The site considered here, on an HMA domain-containing protein from Bacillales, places acidic and basic side chains beside aliphatic ones along a helix and its adjoining loop. A binder must cover the nonpolar surface while giving the charged groups polar partners in place of the water they lose.

Target sequence: MAEATLHVTDANSAESIQALEGILKDLHGVERALVDTSDGEVKIQYDDTLVSQERIVITLQQHGFHLQ

Starting nanobody (VHH) sequence: EVQLVESGGGLVQPGRSLTLSCAASGFTLSSYIMTWYRQAPGKQRELVAFITDEGTYYADSVKGRFTISRDNAKNSIYLQMNSLRPEDTALYYCAAIGFSSGSSGRDYHYWGQGTQVTVSS

Computed backbone of the complex, before any changes:
């Protein structure tokens, strides 16, 4: 089980956070995602034998989220 | 046969620059997500940067200091490392990330052997 910390600048409303969580929850191999609403920090626990951090980042970008 | 060979590592003083190279063979770069990782002694391997046809990504710790680039004619990627710090000391790996189309549905990495970067006075 691996952990990634991403900063998503537009995860700043209840709607965008719910959308972000839904996208991550649907990814094969992502166990858990926690969003810190104060700074847009997203901690993701995932199985790195199933999904890569690169796929996680690309998936968020394809849904229109901006990462720092 | 897929092969990734890194080069360009070395011992440098803080504030200096290095350029890492990764020569790929056995596949076309555009078919994969090309990535630089690093691993310092006693730490987990961390993603540094990756490049696709659509853009680039950088870890927060290197953003603004490192630049990933791609030369399709040479089937190579590069990592330009500026303003190097002791914290950048690590074994740097080139990786190609592919997606399995089989029933397992898992991502897979092809790894290089790594090139050592040491930033020290």
């Amino acid at each position: 089980m691996a952990e990634a910390t991403l900063h998503v600048t537009d995860a700043n409303s209840a709607e965008s956070i719910q959308a972000l969580e839904g996208i991550l929850k649907d990814l094969h191999g992502v166990e858990r995602a926690l969003v810190d609403t104060s700074d847009g920090e997203v901690k993701i626990q995932y199985d790195d034998t199933l999904v890569s951090q690169e796929r996680i980042v690309i998936t968020l970008q394809q849904h229109g989220f901006h990462l720092q | 046969e897929v092969q990734l060979v890194e080069s360009g590592g070395g011992l440098v003083q803080p504030g200096r620059s290095l350029t890492l190279s990764c020569a790929a063979s056995g596949f076309t770069l555009s078919s994969y997500i090309m990535t630089w990782y690093r691993q310092a002694p006693g730490k987990q391997r961390e993603l540094v940067a990756f490049i696709t046809d659509e853009g680039t990504y950088y870890a927060d710790s290197v953003k603004g200091r490192f630049t990933i680039s791609r030369d399709n004619a040479k089937n190579s990627i590069y990592l330009q490392m500026n303003s190097l710090r002791p914290e950048d000391t690590a074994l740097y790996y080139c990786a190609a990330i592919g997606f399995s189309s089989g029933s397992s549905g898992r991502d897979y990495h092809y790894w290089g052997q790594g090139t050592q970067v040491t930033v020290s006075s």

All structures and outcomes were computed rather than measured, so every effect on binding is a prediction. Residues are numbered sequentially along each chain, not by an antibody convention. Each trial introduced mutations into the template, the best binder obtained up to that point.

## Trial 1

Thr35Arg + His109Tyr changed a CDR1 threonine that hydrogen-bonded to target Glu54 and a CDR3 histidine that grazed target Ser52 and Glu54. The prediction was that binding deteriorated sharply. No reliable complex was obtained. Arginine may have been too long for this space despite its complementary charge, although its effect was not isolated.

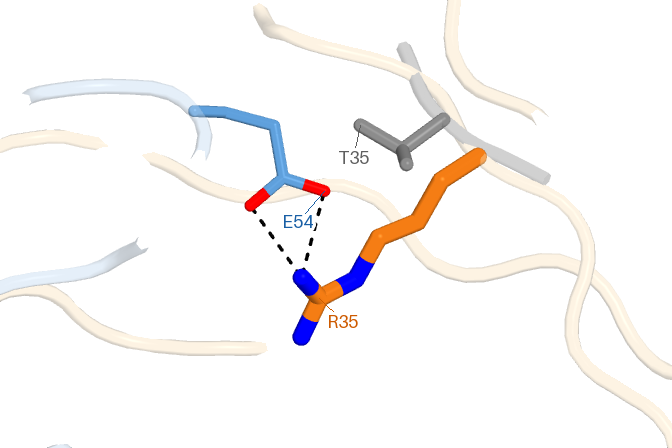
Thr35Arg beside target Glu54, with the old side chain in gray, the new one in orange and the target in blue. In every panel, a dashed line is a polar contact in that particular model; the text goes by what most predictions agree on, which may be fewer bonds.

## Trial 2

Tyr57Met replaced a CDR2 ring that rested on target Val57 and Leu67. The computed verdict was strongly detrimental. The binder could not be placed with confidence, suggesting that a flexible chain substituted poorly for a broad ring on this nonpolar patch.

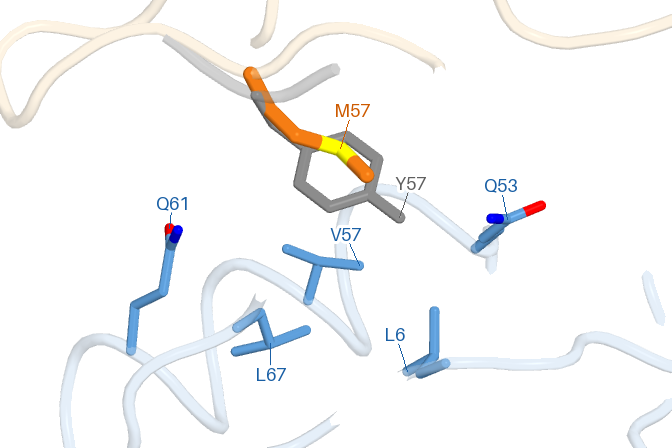
Tyr57Met with target Leu6, Gln53, Val57, Gln61 and Leu67.

## Trial 3

Asp107Val altered a CDR3 residue that formed a salt bridge with target Arg55, hydrogen-bonded to target Ser52, lay against target Val51 and paired its backbone with that of target Leu50. In silico, affinity fell far below the template's. The binding mode became uncertain, probably because valine could supply neither the charge nor the side-chain hydrogen bonds.

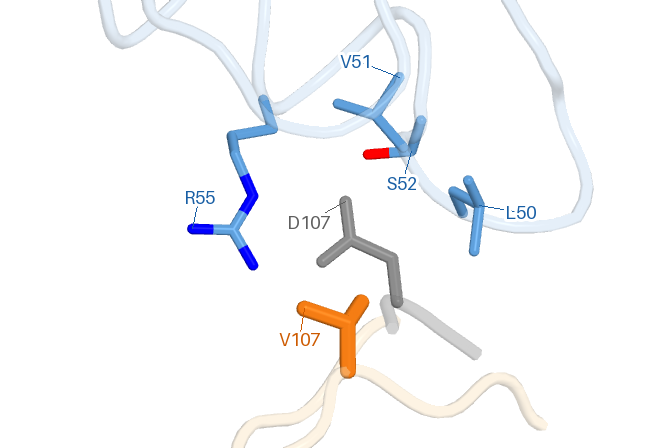
Asp107Val superposed on the earlier pose, with target Leu50, Val51, Ser52 and Arg55.

## Trial 4

Phe50Tyr + Asp107Ser changed the CDR2 ring covering target Glu54, Val57 and Ile58, along with the aspartate engaging target Ser52 and Arg55. The modelled grip was much looser than before. No dependable pose emerged. Serine cannot form a salt bridge, but either mutation could have been responsible.

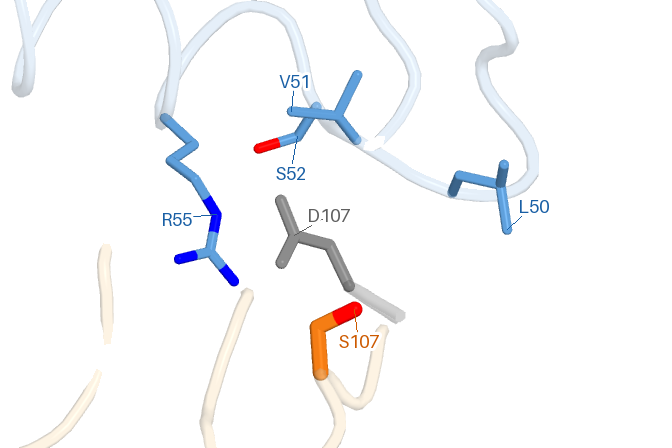
Asp107Ser superposed on the earlier pose, with target Leu50, Val51, Ser52 and Arg55.

## Trial 5

Gly105Phe added a ring at a CDR3 position in marginal contact with target His28 and Leu50. Binding was predicted to deteriorate, and the starting design remained the template. The complex was poorly defined; the loop may have needed glycine's small size or backbone freedom.

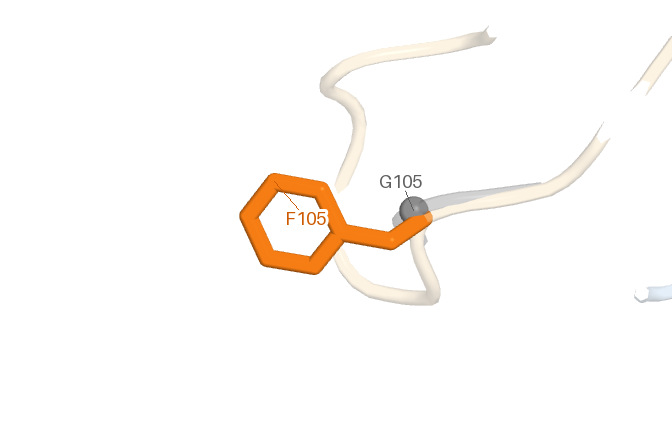
Gly105Phe in the binder.

## Trial 6

Gly98Glu altered a CDR3 residue with no persistent target contact. The computed verdict was strongly beneficial, and the variant became the template. Glu98 also made no stable contact, but binder His109 gained a hydrogen bond to target Glu54. The benefit was plausibly indirect, arising from a change in the loop's preferred shape.

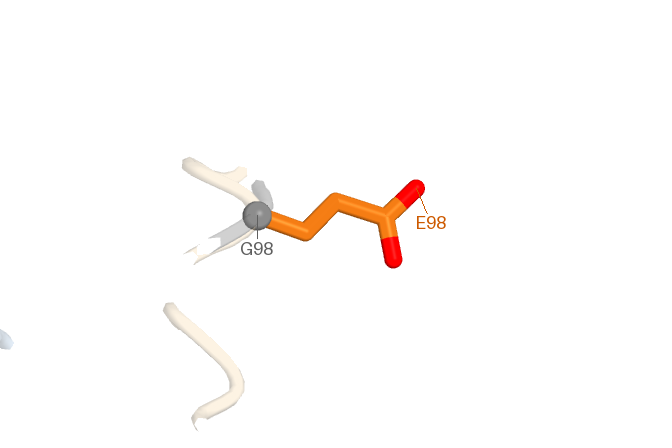
Gly98Glu in the binder.

## Trial 7

Tyr57Phe + Ile97Lys + Asp107Tyr changed residues that respectively contacted target Val57 and Leu67, target Glu54, and target Leu50 to Ser52 plus Arg55. In silico, affinity declined steeply relative to the template. No trustworthy pose was found. Losing the carboxylate may have sufficed, as in trial 3, although the other mutations could have contributed.

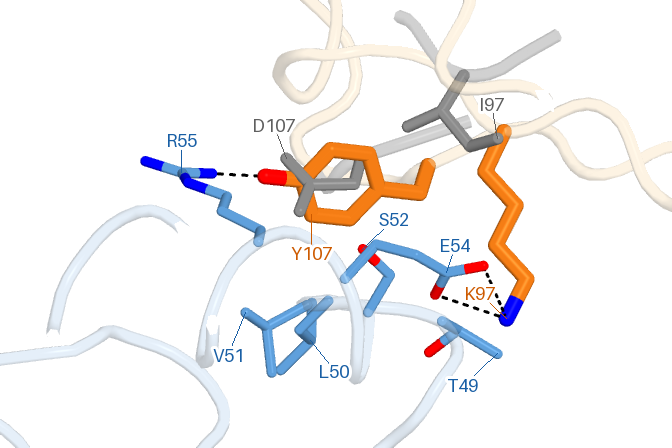
Asp107Tyr and Ile97Lys with target Thr49, Leu50, Val51, Ser52, Glu54 and Arg55.

## Trial 8

Phe99Glu + Ser103Thr replaced a CDR3 ring lying against target Glu54, Arg55 and Ile58, and a serine that brushed target His28. The predicted grip was about as tight as before, so the template was kept. Glu99 only grazed target Arg55, Thr103 had no lasting contact, and a backbone hydrogen bond to Arg55 shifted from binder Ser100 to Glu98. The ring's packing thus appeared dispensable in this context.

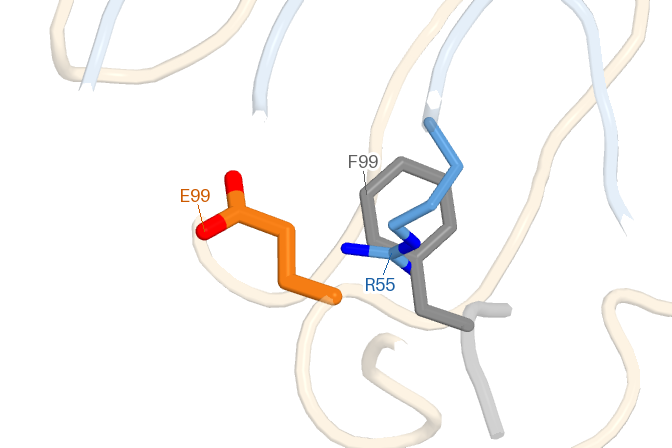
Phe99Glu near target Arg55, with the old binder superposed on the new pose.

## Trial 9

Thr35Asn + Tyr57Ile altered a hydrogen-bond partner of target Glu54 and the ring over target Val57 and Leu67. The prediction was that binding deteriorated. Asn35 preserved the hydrogen bond, whereas Ile57 retained only Val57. Binder Thr52 and Glu54 gained contacts with target Gln61, but binder Ile33 and Tyr37 lost packing on the helix. Reduced coverage may have outweighed the gains.

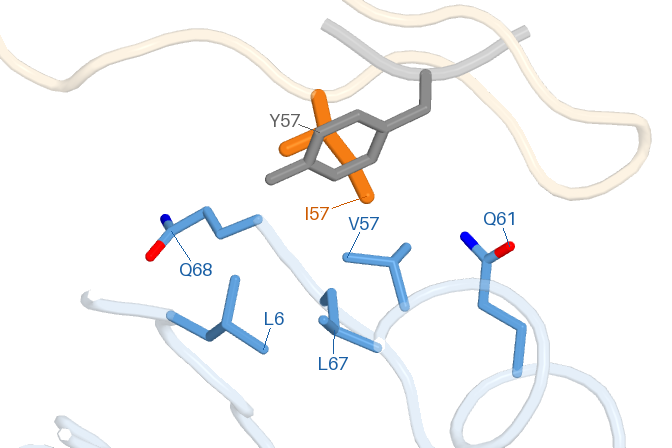
Tyr57Ile with target Leu6, Val57, Gln61, Leu67 and Gln68.

## Trial 10

Glu98Asp + Tyr108Ile changed two CDR3 residues lacking stable target contacts. The computed verdict was inconsequential, and neither mutation was kept. Neither new residue engaged the target. Packing on target Glu54 passed from binder Ile97 to His109, and binder Ser100 lost its backbone bond to target Arg55. Position 98 apparently accepted either acidic residue.

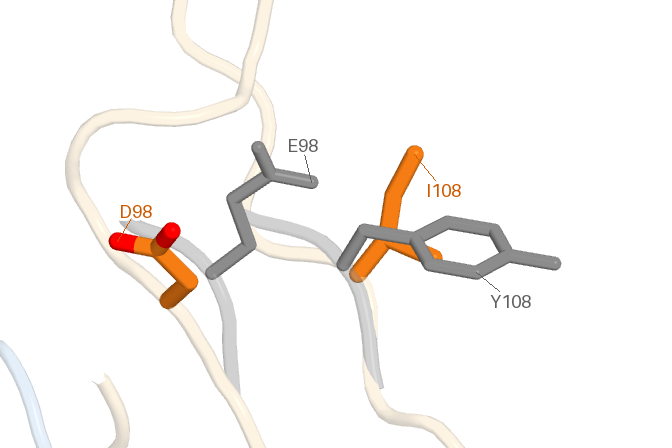
Glu98Asp and Tyr108Ile in the binder.

## Trial 11

Leu29Ser + Ser101Gly affected CDR1 and CDR3 positions that did not consistently touch the target. In silico, affinity was on par with the template, which was retained. Ser29 remained out of contact and Gly101 skimmed target Arg55. Binder Ile97 gained packing on target Ser52, while binder Ile33 lost it on target Glu54. Both mutated positions seemed peripheral.

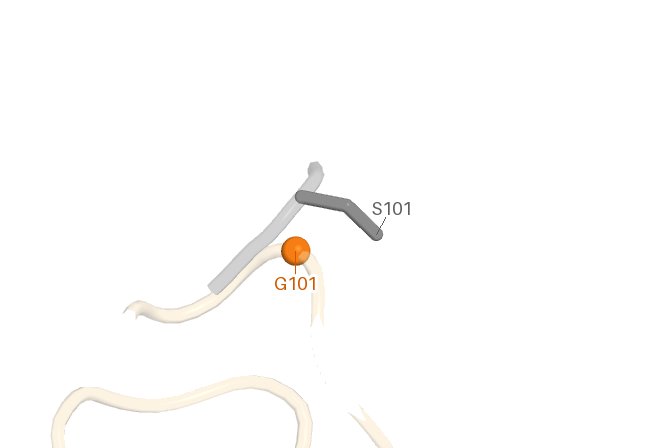
Ser101Gly in the binder.

## Trial 12

Gly105Pro + Asp107Ile replaced the glycine near target His28 and Leu50 and the aspartate bonded to target Ser52 and Arg55. The modelled grip was far looser than before. Contacts could not be assigned reliably. Isoleucine removed the carboxylate and proline restricts the backbone, so both may have disturbed this stretch of CDR3.

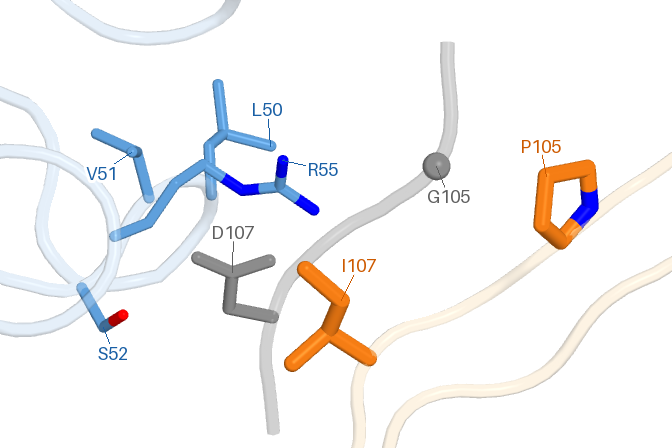
Asp107Ile and Gly105Pro superposed on the earlier pose, with target Leu50, Val51, Ser52 and Arg55.

## Trial 13

Phe50Tyr added a hydroxyl to the ring covering target Glu54, Val57 and Ile58. Predicted binding deteriorated greatly. No convincing complex formed in the model, perhaps because the hydroxyl lacked room or a polar partner against the helix. This mutation alone might therefore have accounted for trial 4.

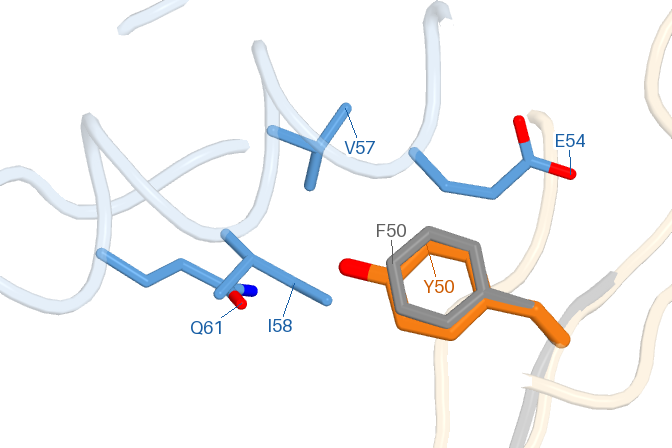
Phe50Tyr superposed on the earlier pose, with target Glu54, Val57, Ile58 and Gln61.

## Trial 14

Leu29Ile + Ile33Val changed two CDR1 residues, the first without lasting contact and the second resting on target Glu54 and Ile58. The computed verdict was beneficial, and both mutations entered the template. Val33 touched the same partners and Ile29 stayed off the interface, so the contacts did not explain the gain.

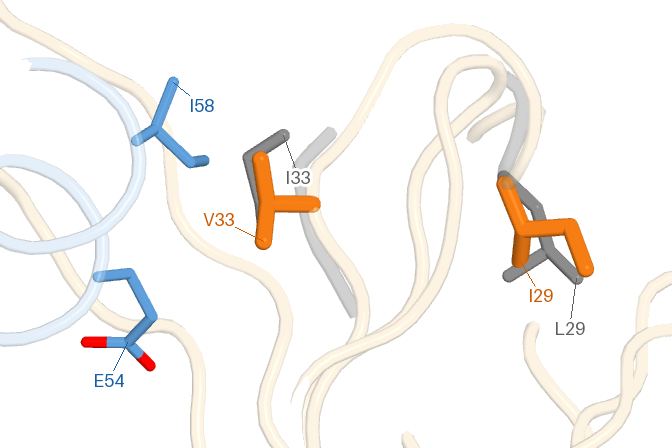
Ile33Val and Leu29Ile with target Glu54 and Ile58.

## Trial 15

Thr52Ser + Phe99Leu + Ser104Tyr altered a threonine grazing target Ile58, the ring against target Glu54, Arg55 and Ile58, and a serine grazing target His28. In silico, affinity declined relative to the template. Binder Ser52 kept its light contact, Leu99 retained only target Arg55, and Tyr104 had no stable partner. Binder Glu54 and Tyr57 gained packing on target Gln62 and Leu6, respectively. However, binder Asp107 lost its backbone bond to target Leu50 and its packing on target Val51, which may explain the decline without implicating any single mutation.

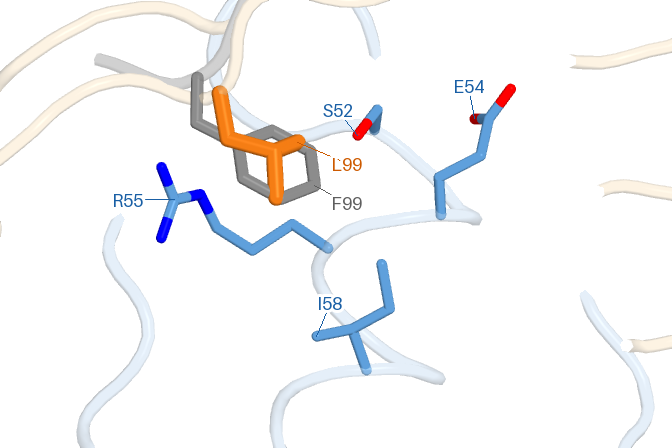
Phe99Leu with target Ser52, Glu54, Arg55 and Ile58.

## Trial 16

Val33Phe + Ile97Gln + Ser103His replaced a valine against target Glu54 and Ile58, an isoleucine against target Ser52 and Glu54, and a serine brushing target His28. The predicted grip was tighter than before, and the variant became the template. Phe33 additionally reached target Arg55, Gln97 hydrogen-bonded to target Ser52, and His103 made no persistent contact.

Elsewhere, the backbones of binder Glu98 and Phe99 gained hydrogen bonds to target Arg55, and binder Glu54 gained one to target Gln62. Binder Phe50 lost packing on target Ile58, as did Phe99 on target Glu54 and Arg55. The added polar pairing and wider coverage at position 33 may have outweighed these losses, but the mutations were not tested separately.

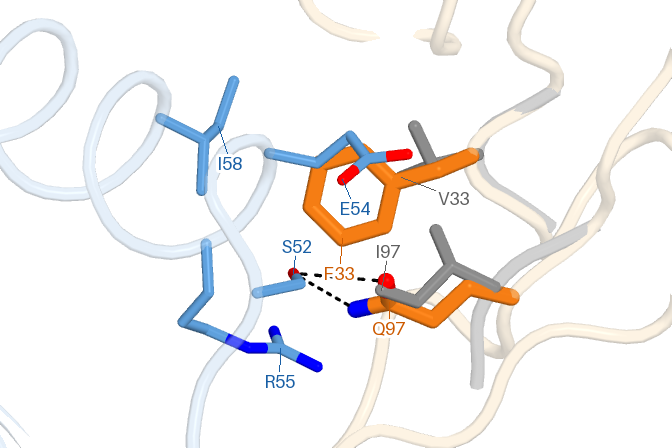
Val33Phe and Ile97Gln with target Ser52, Glu54, Arg55 and Ile58.

## Trial 17

Thr35Val + Phe99Trp changed the threonine bonded to target Glu54 and a residue that touched target Ile58 and bound target Arg55 through its backbone. The prediction was that binding deteriorated severely. The pose was unresolved. Valine resembles threonine in shape but lacks its hydroxyl, so it may have deprived the target carboxylate of a partner; tryptophan's bulk could also have interfered.

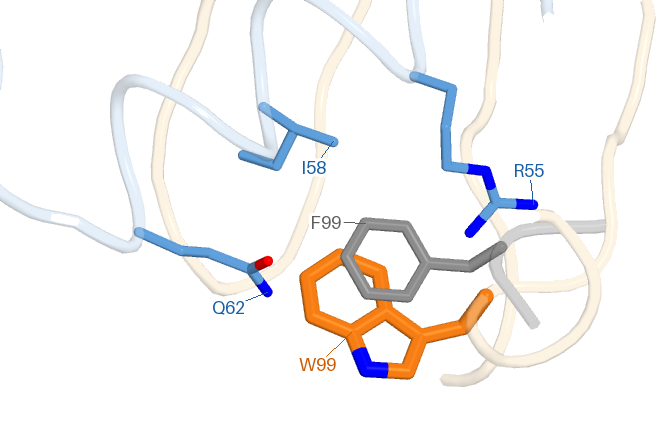
Phe99Trp with target Arg55, Ile58 and Gln62.

## Trial 18

Ser100Ala + Ser101Glu replaced two CDR3 serines at the fringe of target Arg55. The computed verdict was inconsequential, leaving the template unchanged. Both new residues still only skimmed the arginine and no salt bridge appeared, suggesting that a nearby opposite charge was not enough to help.

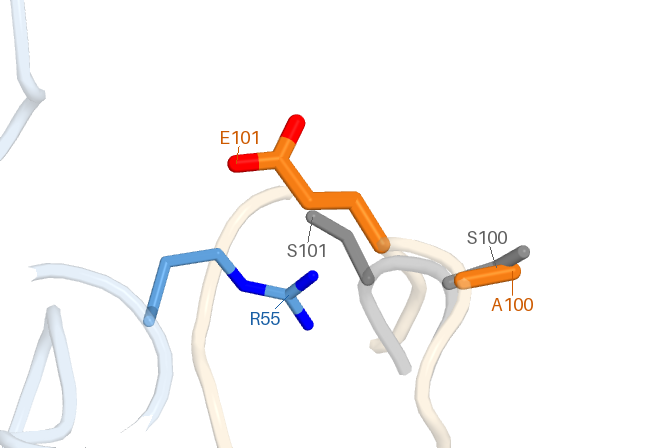
Ser101Glu and Ser100Ala with target Arg55.

## Trial 19

Tyr57Gly + Phe99Ser + Ser100Arg altered the ring on target Val57 and Leu67, the phenylalanine contacting target Arg55 and Ile58, and a serine bordering that arginine. In silico, affinity dropped far below the template's. No reliable placement was obtained. Removing the position 57 ring was a likely contributor, given trial 2, and repulsion between binder Arg100 and target Arg55 was also possible.

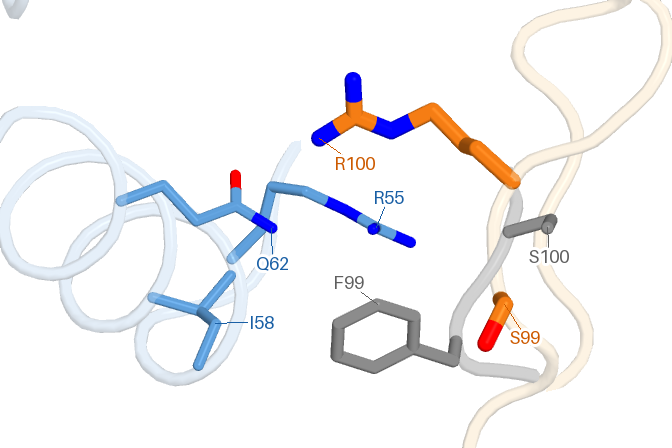
Ser100Arg and Phe99Ser superposed on the earlier pose, with target Arg55, Ile58 and Gln62.

## Final design and preferences of the site

The best design came from trial 16 and differed from the start by Leu29Ile + Ile33Phe + Ile97Gln + Gly98Glu + Ser103His. Its interface was modelled with confidence, and its predicted binding was far better than that of the starting design.

Final sequence: EVQLVESGGGLVQPGRSLTLSCAASGFTISSYFMTWYRQAPGKQRELVAFITDEGTYYADSVKGRFTISRDNAKNSIYLQMNSLRPEDTALYYCAAQEFSSGHSGRDYHYWGQGTQVTVSS

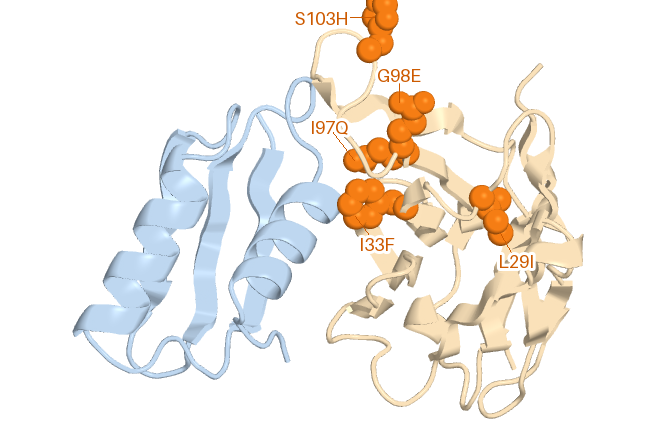
The final complex, with the target in pale blue, the binder in pale orange and side chains differing from the start as orange spheres.

The predictions favored a binder that supplied polar partners for the helix's adjacent charges. Target Glu54 received hydrogen bonds from binder Thr35, Tyr37 and His109, with Phe33, Leu47 and Phe50 packed around it. Target Arg55 was met by binder Asp107 and the backbone at positions 98 and 99. Asp107 also held the target loop from Leu50 to Ser52, where binder Gln97 added a hydrogen bond.

Over target Val57, the models preferred phenylalanine at binder position 50 and tyrosine at 57, the latter also reaching target Leu67. They favored an acidic residue over glycine at binder position 98, probably for its effect on the loop, while Phe33 and Gln97 were supported only as part of a combination. Positions 100, 101 and 103 tolerated some variation, and position 99 accepted glutamate.

The predictions argued against replacing binder Asp107 or Tyr57, adding a hydroxyl to Phe50, or placing a bulky ring at 105. Less directly, they also favored keeping a small hydrogen-bond donor at binder position 35, facing target Glu54.